The starting design is a 113-residue nanobody that sits against a helical surface of a DUF6306 domain-containing protein from Sphingosinicella humi, using all three CDR loops and part of its framework. Every structure and every change in binding described here is computed rather than measured.

Target sequence: MDADELLAALNELLEAERAGVRVALAGRKTASTETMDAFMTRLRDDEARWCAMLAGQIERLGGSASSQCGAFYDKVMALDGTVQRLSLLNRGQGWVVRRLEALIPRVEDEVLRADLREMADSHVENIAATDQVILDMRSGAA

Starting nanobody: DVQLQASGGGSVQAGGSLRLSCVASQNISDDNSAGWYRQVPGSQRERVALIAGRKTLYAGSVEGRFTISRDNAKNSIYLQMNNLKPEDSAVYYCRAFVDDDYWGQGTQVTVSS

Co-folded model of the target and the binder:
Amino acid sequence: MDADELLAALNELLEAERAGVRVALAGRKTASTETMDAFMTRLRDDEARWCAMLAGQIERLGGSASSQCGAFYDKVMALDGTVQRLSLLNRGQGWVVRRLEALIPRVEDEVLRADLREMADSHVENIAATDQVILDMRSGAA
Amino acid sequence: DVQLQASGGGSVQAGGSLRLSCVASQNISDDNSAGWYRQVPGSQRERVALIAGRKTLYAGSVEGRFTISRDNAKNSIYLQMNNLKPEDSAVYYCRAFVDDDYWGQGTQVTVSS
Repeated sequence: MDADELLAALNELLEAERAGVRVALAGRKTASTETMDAFMTRLRDDEARWCAMLAGQIERLGGSASSQCGAFYDKVMALDGTVQRLSLLNRGQGWVVRRLEALIPRVEDEVLRADLREMADSHVENIAATDQVILDMRSGAA
Repeated sequence: DVQLQASGGGSVQAGGSLRLSCVASQNISDDNSAGWYRQVPGSQRERVALIAGRKTLYAGSVEGRFTISRDNAKNSIYLQMNNLKPEDSAVYYCRAFVDDDYWGQGTQVTVSS
């Protein structure tokens, strides 16, 4: 895989994850329950973990980590309701999984590939957790 | 607005198999996560299976017996259910995240001992 192509892919993911951090931070500010605040905090921390990993790998590979936030943040924040925002966030998480599944087989660096696999697994778990939060909110249990 | 049509439920003896299908009225891309849930009267819906990209998750009670899959050409999500048990009896609902959270109407699965 071309080095410039790899760095561009990692930066695209970094910008998406940064948008996820900002969405989670916004969700904390409007959280009406301790359960929702704890969920948004866990999501923010996980997204920030992947931001740090991606930035570190980009720098290690001789690239420059983007400081940009993906346009996804503005799309989410244009929605009015918490369920709608979480639903769109989950679609964004699905996009990240798909991008990682396409990227991982093309990465020869075993350390980077292992980190990207862990990131993908974590995003699937986050999708499942977010699905449960949405279900609980619609049923009145959360 | 997305409509989901669930089918494939029915009655089967324990140890049998069923294949549930869920057809979406719009294109469902691989970027959209999808899943199957079930509900027994008096309980909340529980997630049975989830697919995101090519990754899948299963409830522990169905792992190794159920398989979720999708066919993007048919805008369809499937649940293959093997070695069915009476405790698998429930109404099964498909769920997809597109621009919002969408649910199928449900399909009844009844497993007799």

Numbering runs sequentially along each chain, not by an antibody scheme. In CDR1, Asp31 rests on target Trp95. In CDR2, Arg54 and Lys55 make backbone hydrogen bonds with target Glu101, while Leu50 lies against target Ile127 and Ala128. In CDR3, Arg95 meets target Asp131, and Asp100 and Asp101 form salt bridges with target Arg138. Framework residues Tyr37 and Trp103 contact target Leu135. This design is the first lead, and each trial modifies the current lead.

## Trial 1: Asn32 to Tyr

Asn32, in CDR1, only grazes target Arg91. Basically, mutating it to Tyr pushes predicted binding downward. The variant has no reliable pose, so contacts cannot explain the loss, and the lead stays.

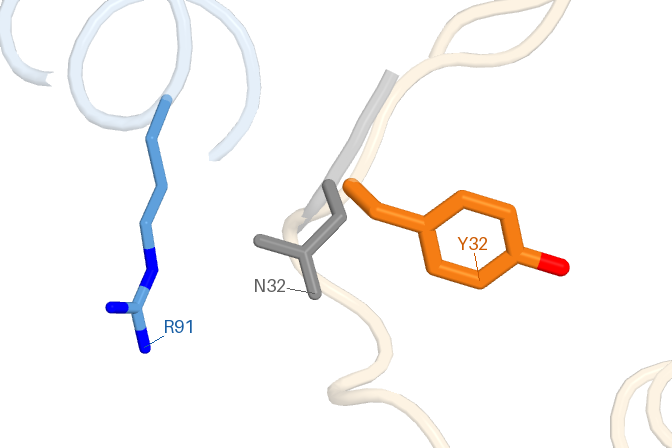
Asn32 to Tyr near target Arg91, with the old side chain gray, the new one orange and target residues blue. Each close-up shows one of several predicted models, with close polar atoms joined by dashes; the text counts only contacts that most of the models share.

## Trial 2: Ser33 to Asn, Val98 to Asn

Ser33 in CDR1 brushes target Ile127 and Asp131, and Val98 in CDR3 brushes target Arg91. With Asn at both positions, binding probably persists unchanged. Asn33 makes only light contact, while Asn98 settles against Arg91. Binder Asp99 gains a salt bridge to that arginine, but binder Asp100 loses its bridge to target Arg138. Gains and losses may cancel, and neither mutation is kept.

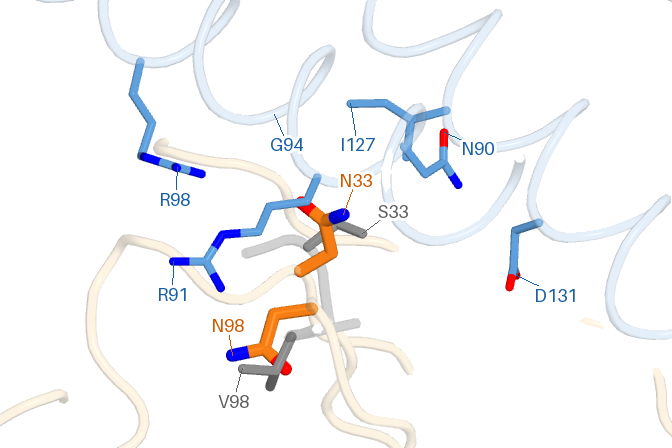
Ser33 to Asn and Val98 to Asn, with target Asn90, Arg91, Ile127 and Asp131.

## Trial 3: Phe97 to Trp, Val98 to Gly

Consider two CDR3 mutations: Phe97, which lies against target Ser87 and Ile134, to Trp, and the lightly engaged Val98 to Gly. Relative to the current lead, predicted affinity is about level. Trp97 merely skims target Asn90, Ile127 and Asp131, and Gly98 stays near target Arg91. The larger ring appears to buy no extra packing, and the lead stands.

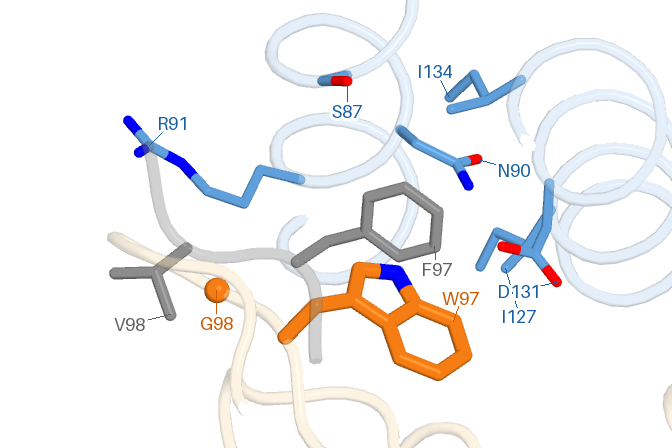
Phe97 to Trp and Val98 to Gly, with target Ser87, Arg91, Asp131 and Ile134.

## Trial 4: Arg95 to Ser, Phe97 to Trp

Phe97 again becomes Trp, and Ser replaces Arg95, which leans on target Asp131 and hydrogen bonds to its backbone. The effect on binding: probable impairment. No dependable pose emerges, and both are dropped. Since Trp97 was tolerated in trial 3, suspicion falls on the loss of the arginine.

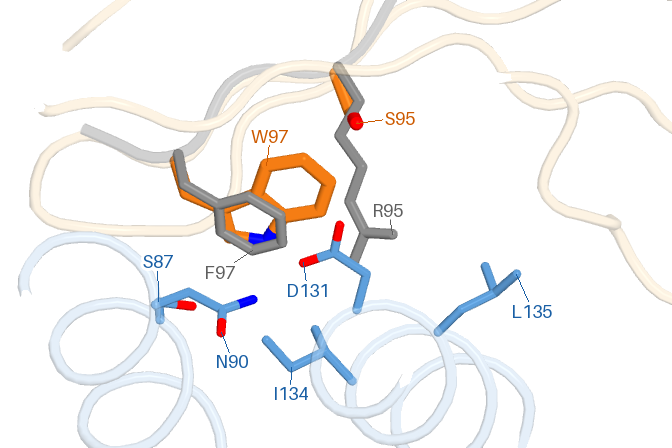
Arg95 to Ser and Phe97 to Trp, with target Ser87, Asp131, Ile134 and Leu135.

## Trial 5: Lys55 to Arg, Val98 to Asn

Lys55 in CDR2 lies across target Ala120 and Val124 and forms a salt bridge with target Asp121. It becomes Arg, while Val98, beside target Arg91, becomes Asn. Basically, the pair pushes predicted binding upward, and both enter the lead.

Arg55 keeps the lysine's contacts, and Asn98 rests on Arg91. As in trial 2, the binder gains bonds from Asp99 to target Arg91 and from Tyr37 to target Asp131, and loses the Asp100 bridge. That trial was neutral, which hints that arginine's broader charged tip helps here, although neither mutation is tested alone.

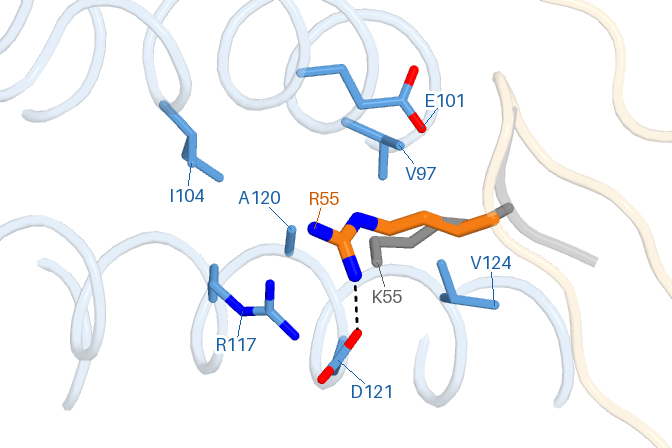
Lys55 to Arg, with target Glu101, Ala120, Asp121 and Val124.

## Trial 6: Ala52 to Arg

Ala52 in CDR2 sits just within reach of target Val97, Glu101, Val124 and Ile127. For the Arg variant, binding probably deteriorates sharply. The model cannot place it with confidence, and Ala stays. A long, charged side chain plausibly has no room among these mostly nonpolar neighbors.

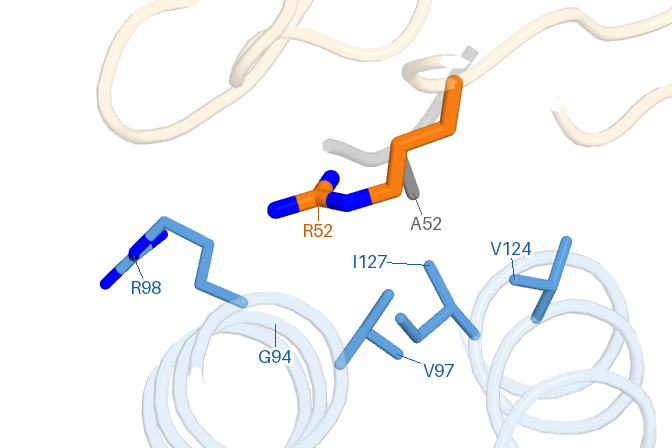
Ala52 to Arg, with target Val97, Val124 and Ile127.

## Trial 7: Ser33 to Glu, Asn98 to Leu

Consider Ser33, which grazes target Ile127, mutated to Glu, and Asn98, which contacts target Arg91, to Leu. Expected affinity falls far below the current lead's, with no convincing pose, and both are discarded. Glu may bring charge too close to a nonpolar spot, or Leu may suit Arg91 poorly; the trial cannot separate them.

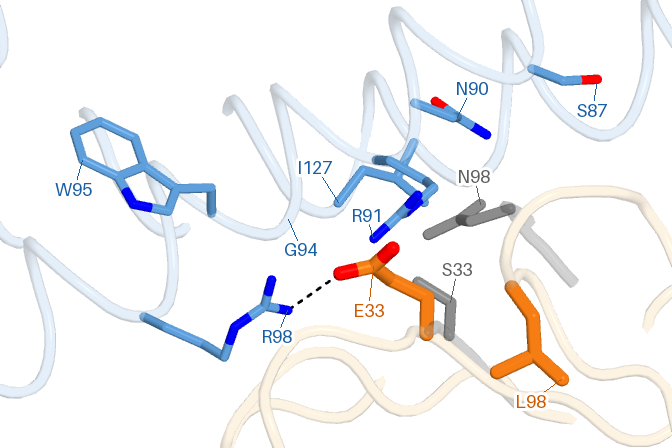
Ser33 to Glu and Asn98 to Leu, with target Asn90, Arg91 and Ile127.

## Trial 8: Leu50 to Val, Arg95 to Met

Leu50, covering target Ile127 and Ala128, becomes Val. Met replaces Arg95, which now forms a salt bridge with target Asp131 and contacts target Leu135, though it sits near the like charge of target Arg138. The effect on binding: probable severe impairment. The pose is uncertain and the lead stays. Val has less reach and Met cannot form the bridge, so either could be responsible.

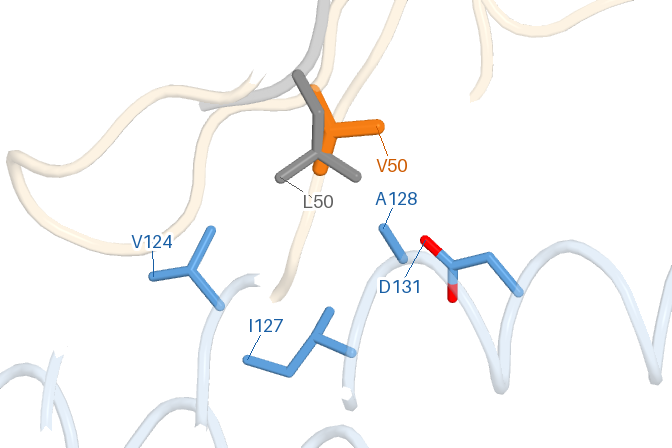
Leu50 to Val, with target Val124, Ile127, Ala128 and Asp131.

## Trial 9: Leu50 to Arg, Arg54 to Leu

This CDR2 swap puts Arg in place of Leu50, over target Ile127 and Ala128, and Leu in place of Arg54, against target Glu101. Basically, it pushes predicted binding steeply downward, leaving no trustworthy pose, and is rejected. Both look mismatched: a charge arrives on a nonpolar patch while another leaves an acidic partner.

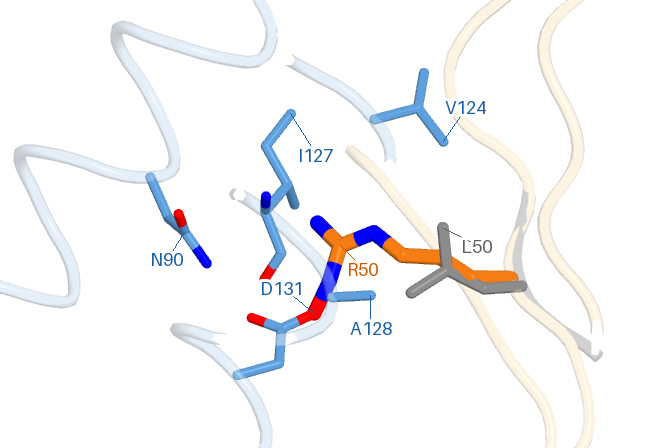
Leu50 to Arg, with target Val124, Ile127, Ala128 and Asp131.

## Trial 10: Arg95 to Gly

Here Arg95 alone changes, to Gly, removing the side chain that meets target Asp131 and Leu135. For this variant, binding probably deteriorates badly, and no clear pose is found. Arg stays. Together with the Ser and Met trials, this suggests that its reach and charge outweigh any repulsion from target Arg138.

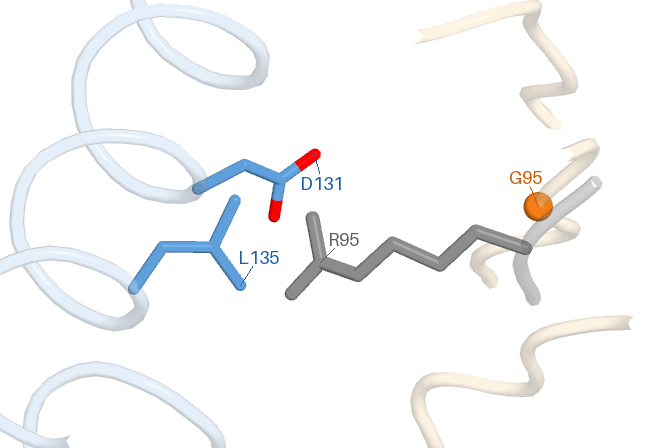
Arg95 to Gly, with target Asp131 and Leu135.

## Trial 11: Ser33 to Phe, Gly53 to Ser

Consider Ser33 to Phe and Gly53 to Ser, at binder positions that only brush target Ile127 and Glu101, respectively. Relative to the current lead, predicted affinity is raised, and both are carried forward.

Phe33 lies against target Asn90, Gly94 and Ile127. Glycine has no side chain, so it leaves a flat stretch of helix that a ring can cover. Ser53 lightly contacts target Val97, Arg98 and Glu101, and binder Arg55 now packs against that glutamate. The ring is a plausible source of the gain, but Ser53 may share the credit.

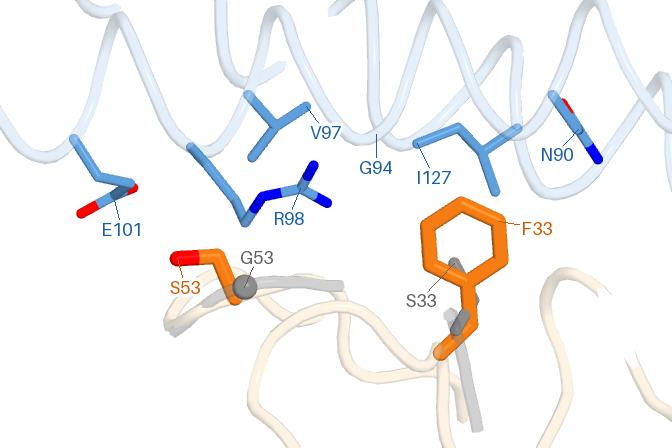
Ser33 to Phe and Gly53 to Ser, with target Asn90, Gly94, Val97, Glu101 and Ile127.

## Trial 12: Ser53 to Arg

Ser53, just touching target Val97, Arg98 and Glu101, becomes Arg. The effect on binding: probable heavy impairment. Arg53 only skims Arg98 and Glu101, forming no salt bridge. Crowding or repulsion from the target's arginine could be the cause, though such sparse contacts do not settle it. Ser stays.

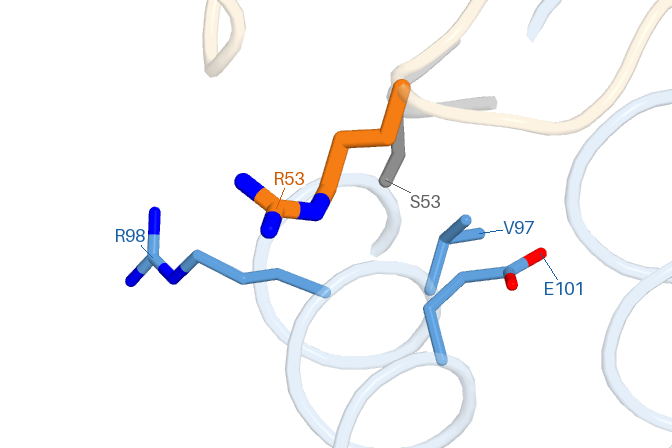
Ser53 to Arg, with target Val97, Arg98 and Glu101.

## Trial 13: Leu50 to Lys, Asp99 to Val

Leu50, resting on target Ala128, becomes Lys, and Asp99 in CDR3, salt-bridged to target Arg91, becomes Val. Basically, the pair pushes predicted binding far downward. The model settles on no pose, and neither is kept. This is the third poor result involving Leu50, though each came with a second mutation.

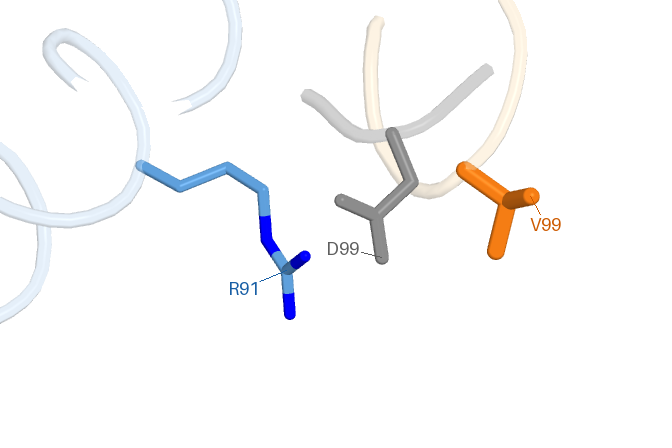
Asp99 to Val near target Arg91, with the variant laid onto the earlier design's pose.

## Trial 14: Asp31 to Trp, Ser53 to Tyr

Asp31, which now forms a salt bridge with target Arg98, becomes Trp, and the lightly engaged Ser53 becomes Tyr. For this variant, binding probably deteriorates greatly, so the lead stands.

Tyr53 hydrogen bonds to the backbone of target Gly94 and presses on target Val97 and Arg98, but Trp31 finds no steady partner. The nanobody shifts, and its Phe33 comes away from target Asn90 and Gly94. The new contacts seem to come at the expense of the wider fit.

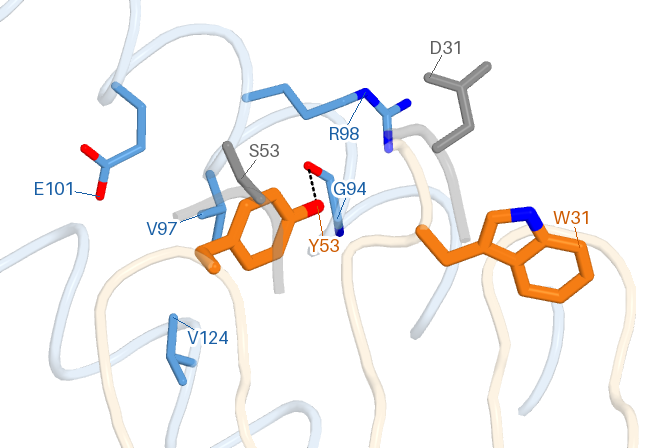
Asp31 to Trp and Ser53 to Tyr, with target Gly94, Val97 and Arg98.

## Trial 15: Arg55 to Lys, Asn98 to Ile

Consider returning Arg55, which now bridges both target Glu101 and Asp121, to Lys, while Asn98, against target Arg91, becomes Ile. Modelled affinity is much lowered, no reliable pose remains, and both are dropped. Lys may span two acids less well, but it sat comfortably in the starting design, so Ile98 is also suspect.

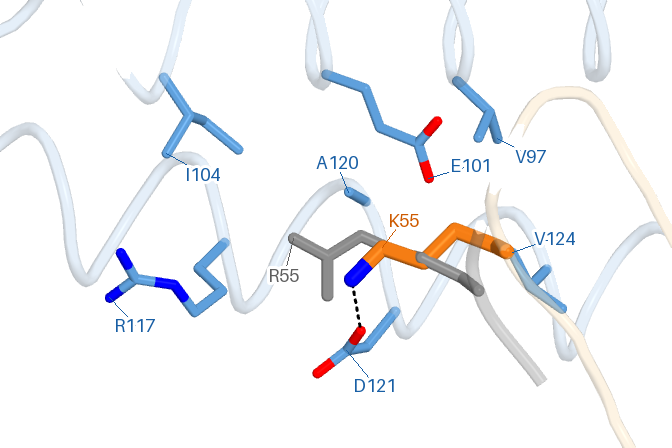
Arg55 to Lys, with target Glu101, Ala120, Asp121 and Val124.

## Trial 16: Asp99 to Thr

Asp99, which rests on target Arg91 and pairs with its charge, becomes Thr. The effect on binding: probable improvement, and Thr99 joins the lead. It only grazes Arg91, so its contacts do not explain the gain. The salt bridge appears dispensable, and because Thr resembles Val in shape, Lys50 becomes the likelier cause of the drop in trial 13.

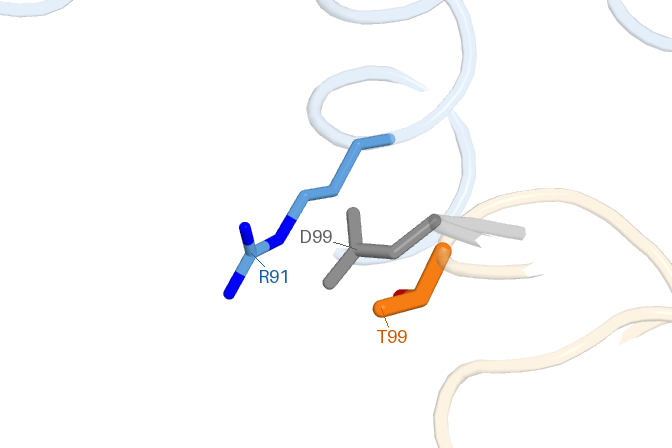
Asp99 to Thr, with target Arg91.

## Trial 17: Ala52 to Arg, Asp101 to Glu

Ala52, close to target Val97, Val124 and Ile127, becomes Arg, while Asp101 in CDR3, bridged to target Arg138, lengthens to Glu. Basically, the pair pushes predicted binding sharply downward, without a credible pose, and is rejected. Arg52 did the same alone in trial 6, so this says little about Glu.

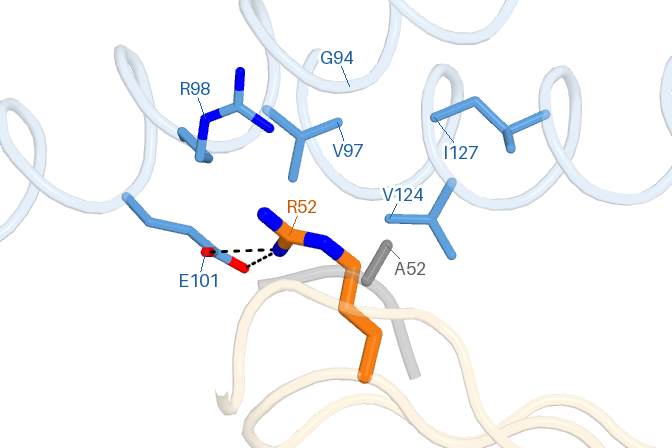
Ala52 to Arg, with target Val97, Glu101, Val124 and Ile127.

## What this target wants

The best design is the lead from trial 16, carrying Ser33 to Phe, Gly53 to Ser, Lys55 to Arg, Val98 to Asn and Asp99 to Thr. Its interface is confidently modelled, and it is predicted to bind far better than the start.

Final nanobody: DVQLQASGGGSVQAGGSLRLSCVASQNISDDNFAGWYRQVPGSQRERVALIASRRTLYAGSVEGRFTISRDNAKNSIYLQMNNLKPEDSAVYYCRAFNTDDYWGQGTQVTVSS

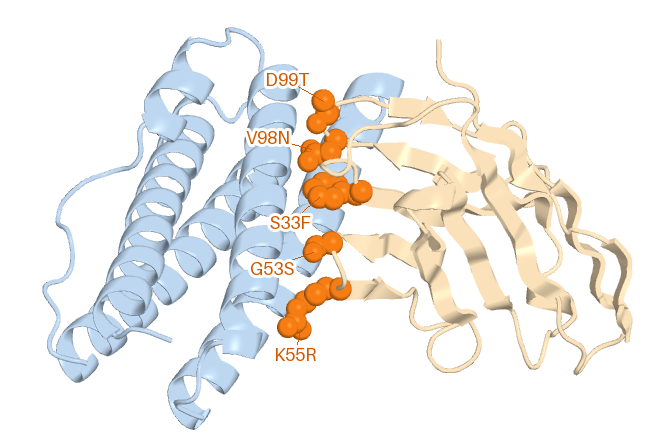
The final complex, with the target pale blue, the binder pale orange and the side chains that differ from the start as orange spheres.

The predictions favor arginines facing the target's acids: binder Arg54 at Glu101, Arg55 between Glu101 and Asp121, and Arg95 at Asp131, which binder Tyr37 also hydrogen bonds. Of these, Arg95 has the most direct support. At either end, binder Asp31 and Asp101 pair with target Arg98 and Arg138.

Between the charges, the models favor nonpolar cover, with binder Phe33 over target Asn90, Gly94 and Ile127, and Leu50 on target Ala128. Near target Arg91 they favor neutral polar residues: Asn98, which hydrogen bonds to its backbone, and Thr99.

The predictions argue most clearly against Tyr at binder position 32, stripping away Arg95, and Arg at 52 or 53, where small side chains seem to fit best. On the weaker evidence of paired mutations, they also discourage replacing Leu50, or placing Glu at 33, Tyr at 53, or Leu or Ile at 98.